Mutating a minibinder against a DUF1778 domain-containing protein

The target was a DUF1778 domain-containing protein from Rhodobacterales.

Target sequence: MKDNTLAKGAPLGLARRINDLTASELHEFVQARLYERELHLIVRQLNDAVLSRVPDQSSAARAALSRLGFAD

Starting binder: MSEELRRRLLRVLDRRISAQADLKRRAEAGEAPVDPRVVEAVAEEYRRVRGAVERGEDDPEVIERAIAYAARPEEIEEVEREAAQ

Modelled complex:
Amino acid sequence: MKDNTLAKGAPLGLARRINDLTASELHEFVQARLYERELHLIVRQLNDAVLSRVPDQSSAARAALSRLGFAD
Amino acid sequence: MSEELRRRLLRVLDRRISAQADLKRRAEAGEAPVDPRVVEAVAEEYRRVRGAVERGEDDPEVIERAIAYAARPEEIEEVEREAAQ
């Protein structure tokens, strides 16, 4: 069973949303989060998802971080 | 923030900035599936945060951002505990 037990940020949903955006939409998403001073919070939520050890959640979060333009 | 943490953050941010430059080059060459504009936006944020850390700004928000960007996922818990103490 895949348990989507999330803390208060819904990290799997966030990761999947990011993974579904086009590159241009991602640029706008990143710029909006920078303007609102929220990009680091997105990164924190995705990092938490990576650490969750739930395979689907961790895999999606790693992909989302890569798509956001963070080199690993 | 301790001086040791600050130096560690600066070293990691420098490494991240260099990696962003390489990723941007690869993205522009079509060798990575990422928009180079997004890669550059992240690099600019890293440089902004790095500058604040280098100047010794002790704003908790700046420190929180530096930790979020600099720490690898495996290190986040340890770094956050150090910052809280």

All structures here were computer models, and the effects on binding were predicted from them rather than measured.

The first candidate combined the binder mutations V42→W and A68→Y, and it was predicted to bind far worse than its parent, the starting design. Binder V42 on helix 2 had rested against target F70, and binder A68 on helix 3 against target H40 and R44. With aromatic rings at both positions, no reliable binding arrangement emerged. Crowding was a plausible cause, though either mutation could have been responsible.

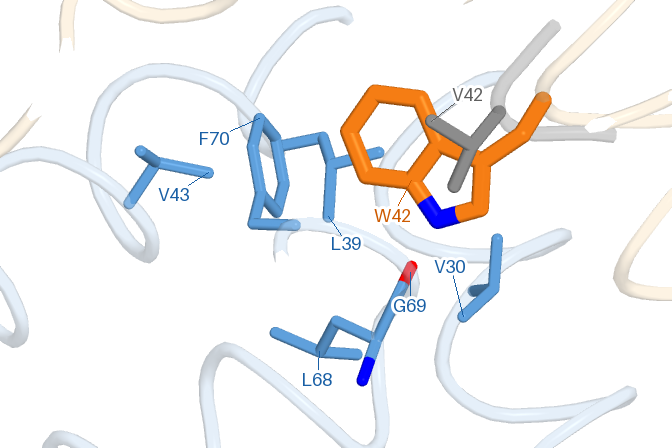
V42→W near target L39, V43 and F70, with the old side chain gray, the new one orange and target residues blue. In every panel, a dashed line is a polar contact in that particular model; the text counts only contacts that most of the models share.

V38→L with Y46→L, both on helix 2, was computed to be about neutral. Binder L38 kept the valine's contacts with target H27 and V30 and exchanged target L68 for L26. Binder L46 still met target F70, as the tyrosine had. Both swaps preserved nonpolar packing, although binder Q20 lost its hydrogen bonds to the target backbone. The parent was retained.

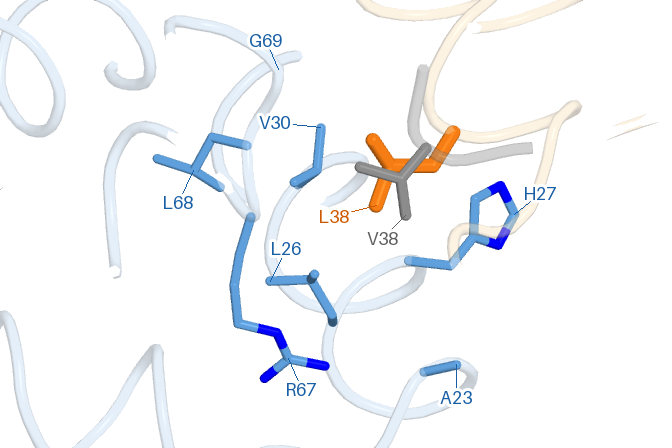
V38→L among target L26, H27, V30 and L68.

A candidate carrying V38→Q, R65→N, Y69→W and A71→S underperformed in silico. Binder Q38 hydrogen-bonded to the backbone of target L68 but left target H27, and its amide may have suited this largely nonpolar patch poorly. On helix 3, binder W69 lost the tyrosine's hydrogen bond to the backbone of target H40. Binder N65 removed a positive charge near target R37 and binder S71 gained a backbone hydrogen bond with target N47, evidently without compensating.

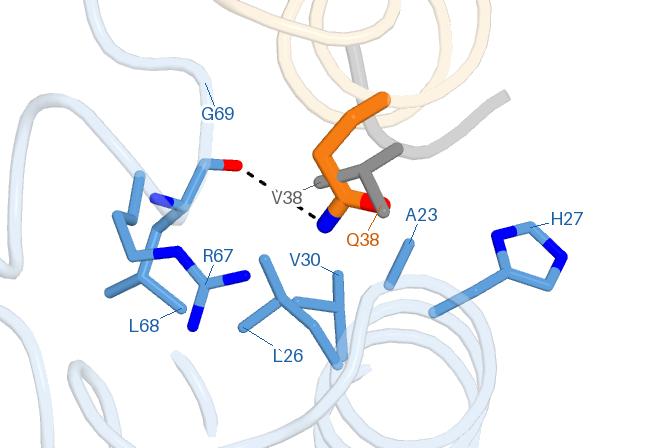
V38→Q beside target H27, V30 and L68.

With Q20→Y, R65→T, Y69→S and R72→Y, predicted binding hardly changed, and the parent stayed. The smaller binder T65 and S69 gave up most of the packing around target H40. On helix 1, binder Y20 hydrogen-bonded to the backbone of target L68 instead of G69 and A71, while binder Y72 replaced a salt bridge to target D72 with packing and backbone hydrogen bonds. Gains and losses may have cancelled.

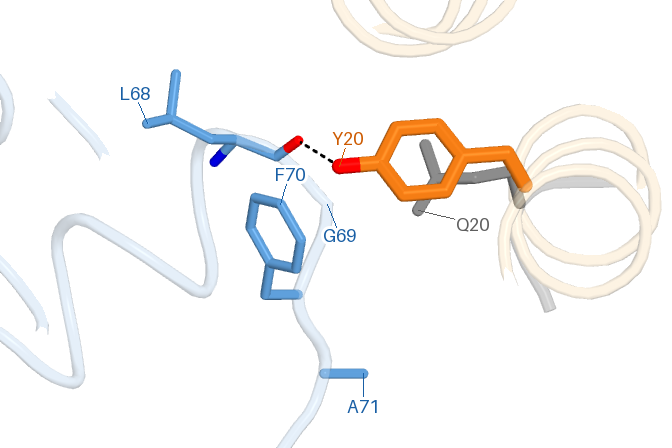
Q20→Y alongside target L68, G69, F70 and A71.

Next came L23→F and V38→I, and the modelled interface improved. On helix 1, binder F23 spread across target G69, F70 and A71, where leucine had reached only the last of these. Binder I38 added target L26 while keeping target H27, V30 and L68. Broader hydrophobic coverage probably outweighed the loss of the salt bridge from binder E64 to target R44. Both mutations passed into the new parent.

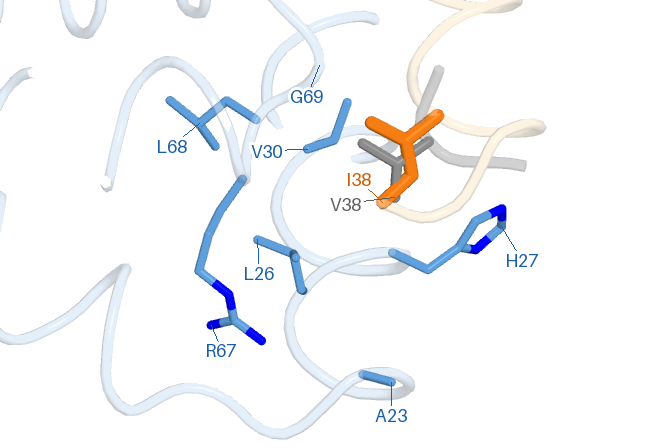
V38→I among target L26, H27, V30 and L68.

The set R16→A, V34→R, R65→V and I76→Y was computed to be strongly unfavorable. The contacts offered little explanation. Binder R34, in a loop, stayed on target R67 and added hydrogen bonds to target S66, while binder Y76 on helix 4 gained packing against target R44 and N47. Binder V65 still met target H40, and shortening binder R16 removed only a glancing contact with target D72.

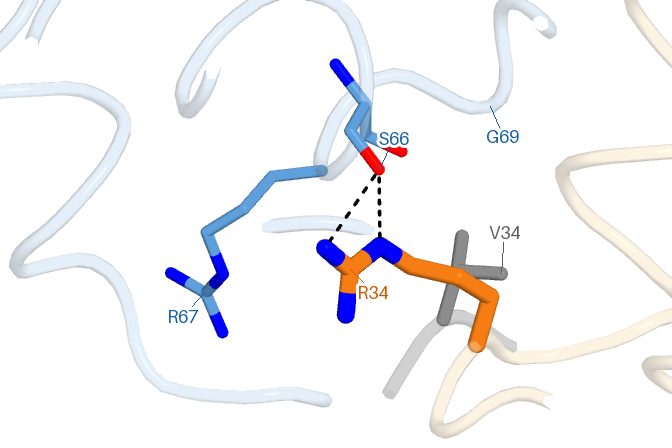
V34→R next to target S66, R67 and G69.

Pairing Q20→L with V42→L had a large negative predicted effect. Leucine could not reproduce the hydrogen bonds from binder Q20 to the backbone of target G69 and A71. Binder L42 lay against target L68 rather than G69 and F70, and binder F23 lost target F70 and A71. The hold on this target loop seemed to loosen from several sides at once.

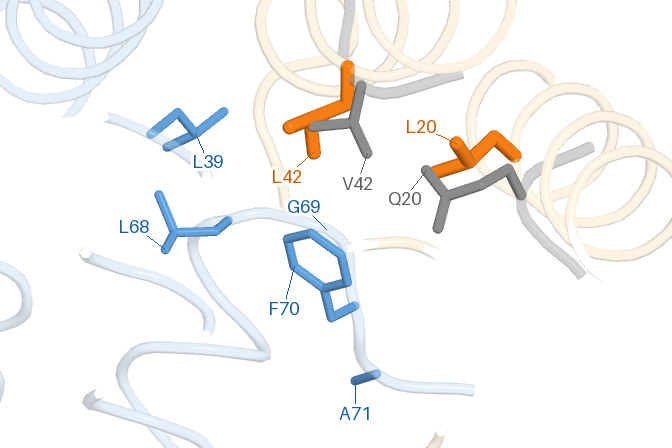
V42→L and Q20→L around target L68, G69, F70 and A71.

F23→H, D35→E, V39→A and A68→G gave a candidate predicted to bind worse. The more polar binder H23 no longer reached target F70, and binder G68, lacking alanine's methyl group, gave up its packing against target H40 and R44. Binder A39 lost a marginal contact with target G69. A new contact from binder E35 to target A23 apparently did not offset the thinner packing.

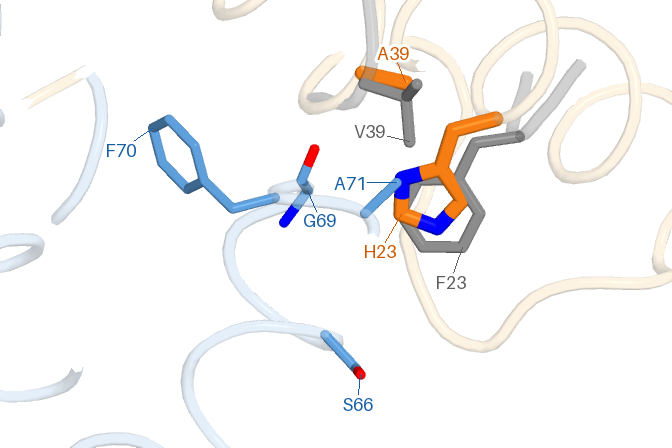
F23→H and V39→A near target G69, F70 and A71.

Under Q20→L, F23→L, V42→L and E74→A, the modelled interface deteriorated sharply. The hydrogen bonds of binder Q20 disappeared, and binder positions 23, 42 and 69 all lost target F70. Binder position 74 had no lasting contact before or after. Salt bridges formed elsewhere, to target R44 and D72, suggesting that extra charge pairs were a poor substitute for the lost fit around the loop.

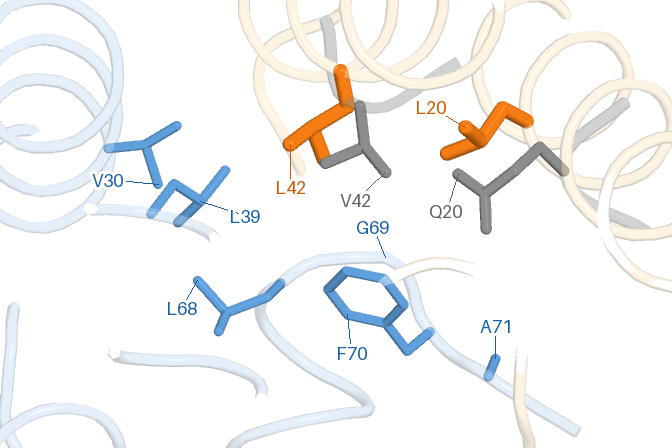
V42→L and Q20→L with target L39, L68, G69 and F70.

The combination R16→A, A19→H, Q20→D and D35→L underperformed badly in silico. It yielded no dependable model of the complex, so new contacts could not be read. Of the replaced residues, only binder Q20 had done more than graze the target. Aspartate is shorter and cannot donate hydrogen bonds as glutamine does, which may have mattered beside the backbone of target G69 and A71.

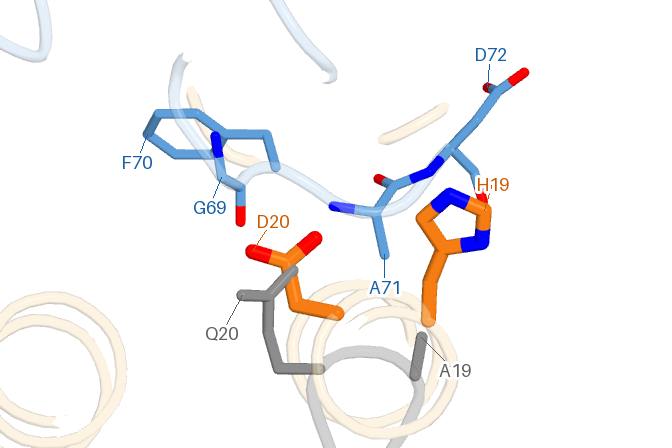
Q20→D and A19→H, overlaid on the parent's pose, near target G69, F70, A71 and D72.

For Q20→L, R25→A, Y46→L and D59→S, the predicted effect was positive, and all four were carried forward. Binder L20 traded hydrogen bonds for packing against target G69. Binder L46 let go of target F70, but binder R16 picked it up and binder A68 gained a backbone hydrogen bond with target N47. Binder positions 25 and 59 made no persistent contact in either form. Because Q20→L was accommodated here, suspicion for its earlier setbacks shifted toward the accompanying V42→L.

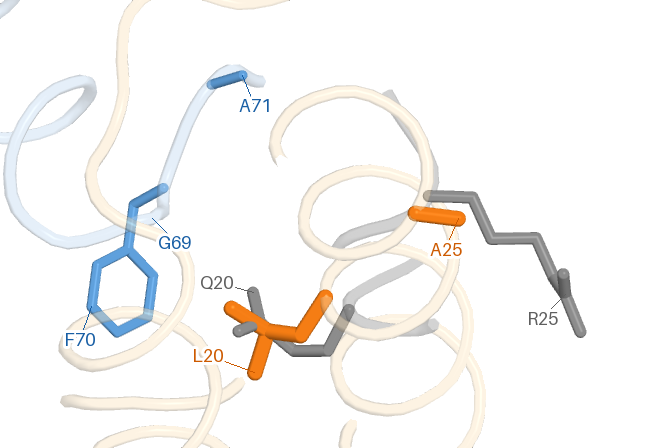
Q20→L and R25→A, shown with target G69, F70 and A71.

A candidate with F23→L, D58→S, R65→Q and V79→L outperformed the parent in silico and replaced it. Binder Q65 kept the contact with target H40 without holding a positive charge beside target R37. That may have helped, but binder R48 now approached the same arginine and binder E61 lost its salt bridge to it. Binder L23 retained target G69 but not A71, and binder S58 and L79 stayed off the interface. The contacts did not clearly account for the gain.

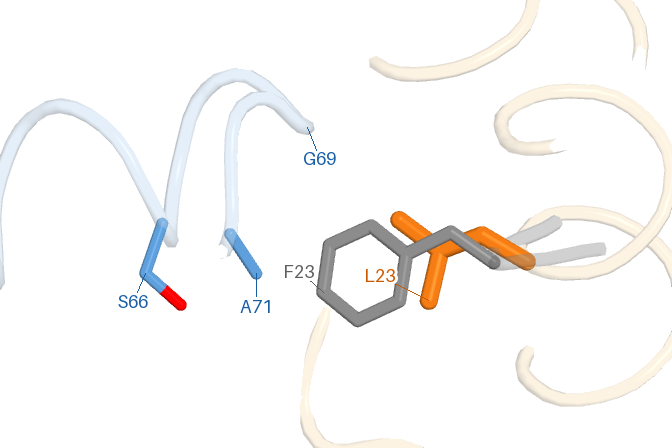
F23→L beside target S66, G69 and A71.

Q65→L together with A71→Q was predicted to bind much worse. Binder L65 still leaned on target H40, while binder Q71, in a loop, reached target F70 where alanine had only brushed target N47. Meanwhile binder E64, Y69 and I76 lost target H40, L39 and R44, respectively. The longer loop side chain may have displaced its neighbors, though its effect was not isolated.

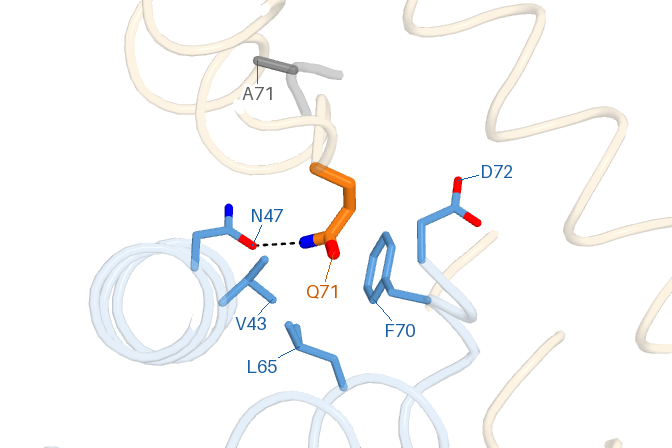
A71→Q near target V43, N47 and F70, with the parent overlaid on the new pose.

I38→K plus E80→S was computed to be highly unfavorable. Binder K38 hydrogen-bonded to the backbone of target R67, but left target H27 and brought a charged side chain against hydrophobic target L26 and V30. On helix 4, binder S80 could not maintain the glutamate's salt bridge with target R44. Either change could plausibly have been costly.

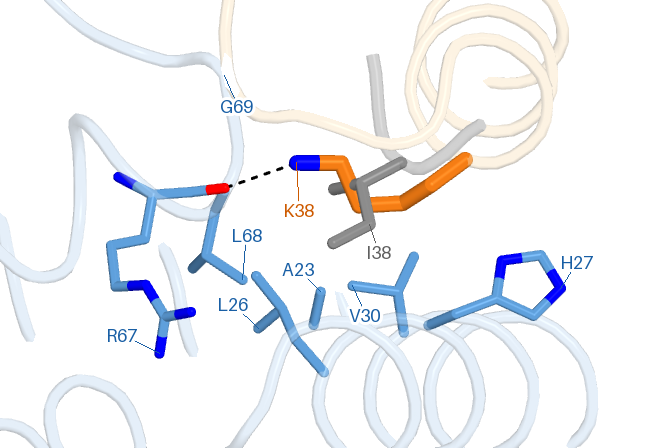
I38→K among target L26, H27, V30 and R67.

With E45→N, A68→W, P73→F and E80→D, the modelled interface deteriorated greatly. Binder W68 met target R44 but lost the alanine's contacts with target H40 and N47, and binder F73 lacked the proline's contact with target L51. Binder D80 kept the negative charge yet lost the salt bridge, probably because aspartate was too short. Binder N45 remained against target L34.

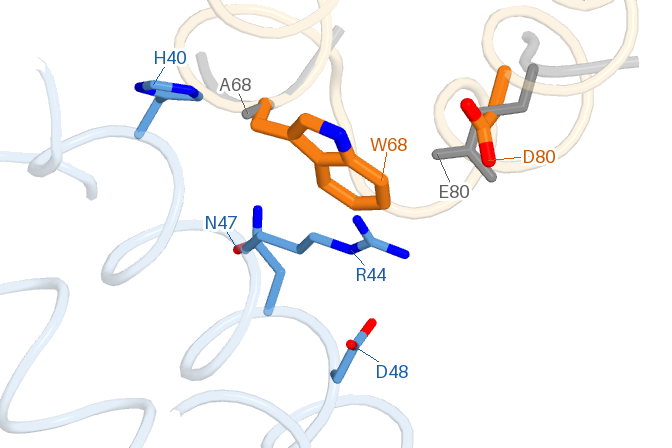
A68→W and E80→D near target H40, R44 and N47.

The pair R16→K and R37→K left predicted binding essentially level, so the parent was kept. Binder K16 lost target F70, and binder K37 only skimmed target H27, against which the arginine had packed. Binder L46 and Y69 took up contact with target F70, perhaps making up the difference.

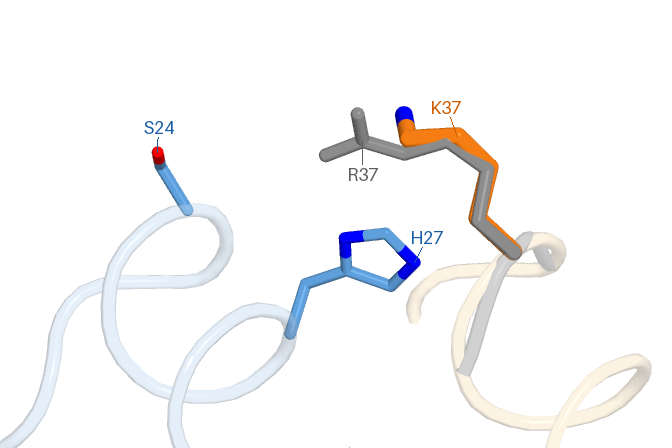
Binder R37→K beside target S24 and H27.

The predicted effect of L23→T, R48→W, Q65→E and I76→Y was negative. Much of the chemistry looked helpful: binder W48 removed a like charge near target R37, binder E65 and E45 formed salt bridges to that arginine, and binder Y76 hydrogen-bonded to target N47. The visible loss was that the smaller, polar binder T23 nearly let go of target G69, which explained the result only in part.

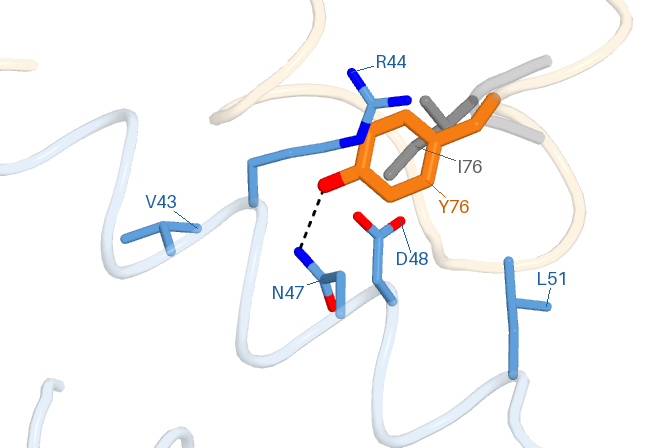
I76→Y alongside target R44, N47 and L51.

A candidate bearing R16→E, E45→R, P73→D and E80→S was predicted to bind far worse. No trustworthy placement on the target was found. Judging from the parent, binder D73 would have put a charge against hydrophobic target V50 and L51, and binder S80 would have forfeited the salt bridge to target R44. The two charge reversals also altered residues that had rested on target F70 and L34.

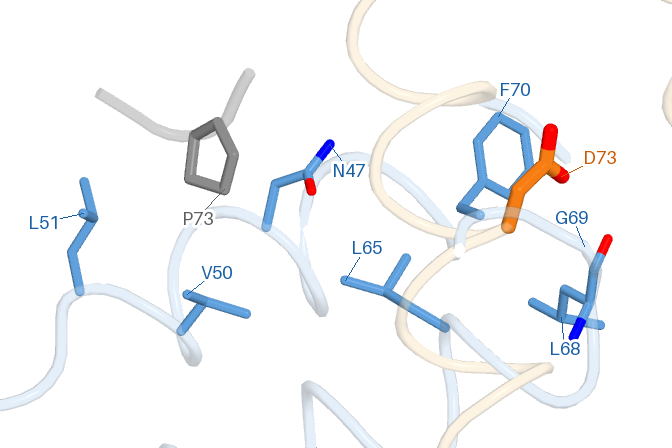
P73→D, overlaid on the parent's pose, near target N47, V50 and L51.

The best design overall was the candidate that introduced F23→L, D58→S, R65→Q and V79→L. It was predicted to bind far better than the start, with a confidently modelled interface. Its net mutations were Q20→L, R25→A, V38→I, Y46→L, D58→S, D59→S, R65→Q and V79→L, since position 23 had returned to leucine.

Final binder: MSEELRRRLLRVLDRRISALADLKARAEAGEAPVDPRIVEAVAEELRRVRGAVERGESSPEVIEQAIAYAARPEEIEELEREAAQ

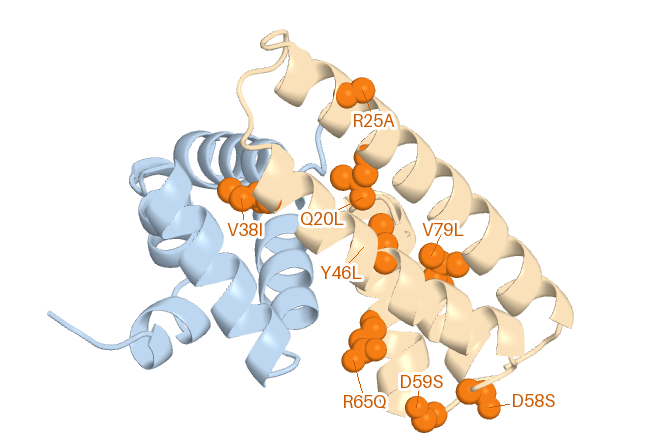
The final complex, with the target pale blue, the binder pale orange and side chains that differ from the start as orange spheres.

Every candidate combined mutations, so the preferences of single positions remained inferences. The predictions favored nonpolar coverage of the target loop around G69 and F70, with leucine at binder position 20, leucine or phenylalanine at 23, and a compact valine at 42. Against target L26 and H27, they favored an aliphatic side chain at binder position 38, isoleucine in the best design. Along the target helix from H40 to L51, they favored a small alanine at binder position 68, proline at 73, isoleucine at 76, and a glutamate at 80 long enough to reach target R44. Neutral binder Q65 and aromatic binder Y69 covered target H40, although one candidate tolerated smaller residues at both.

On the binder, the predictions argued against enlarging V42, replacing A68 with glycine or an aromatic, placing polar or charged residues at 23 or 38, replacing P73, putting tyrosine at 76, and shortening E80. Additional hydrogen bonds and salt bridges often appeared in candidates predicted to bind worse, so side chains of the right size and polarity looked like the better guide for this target.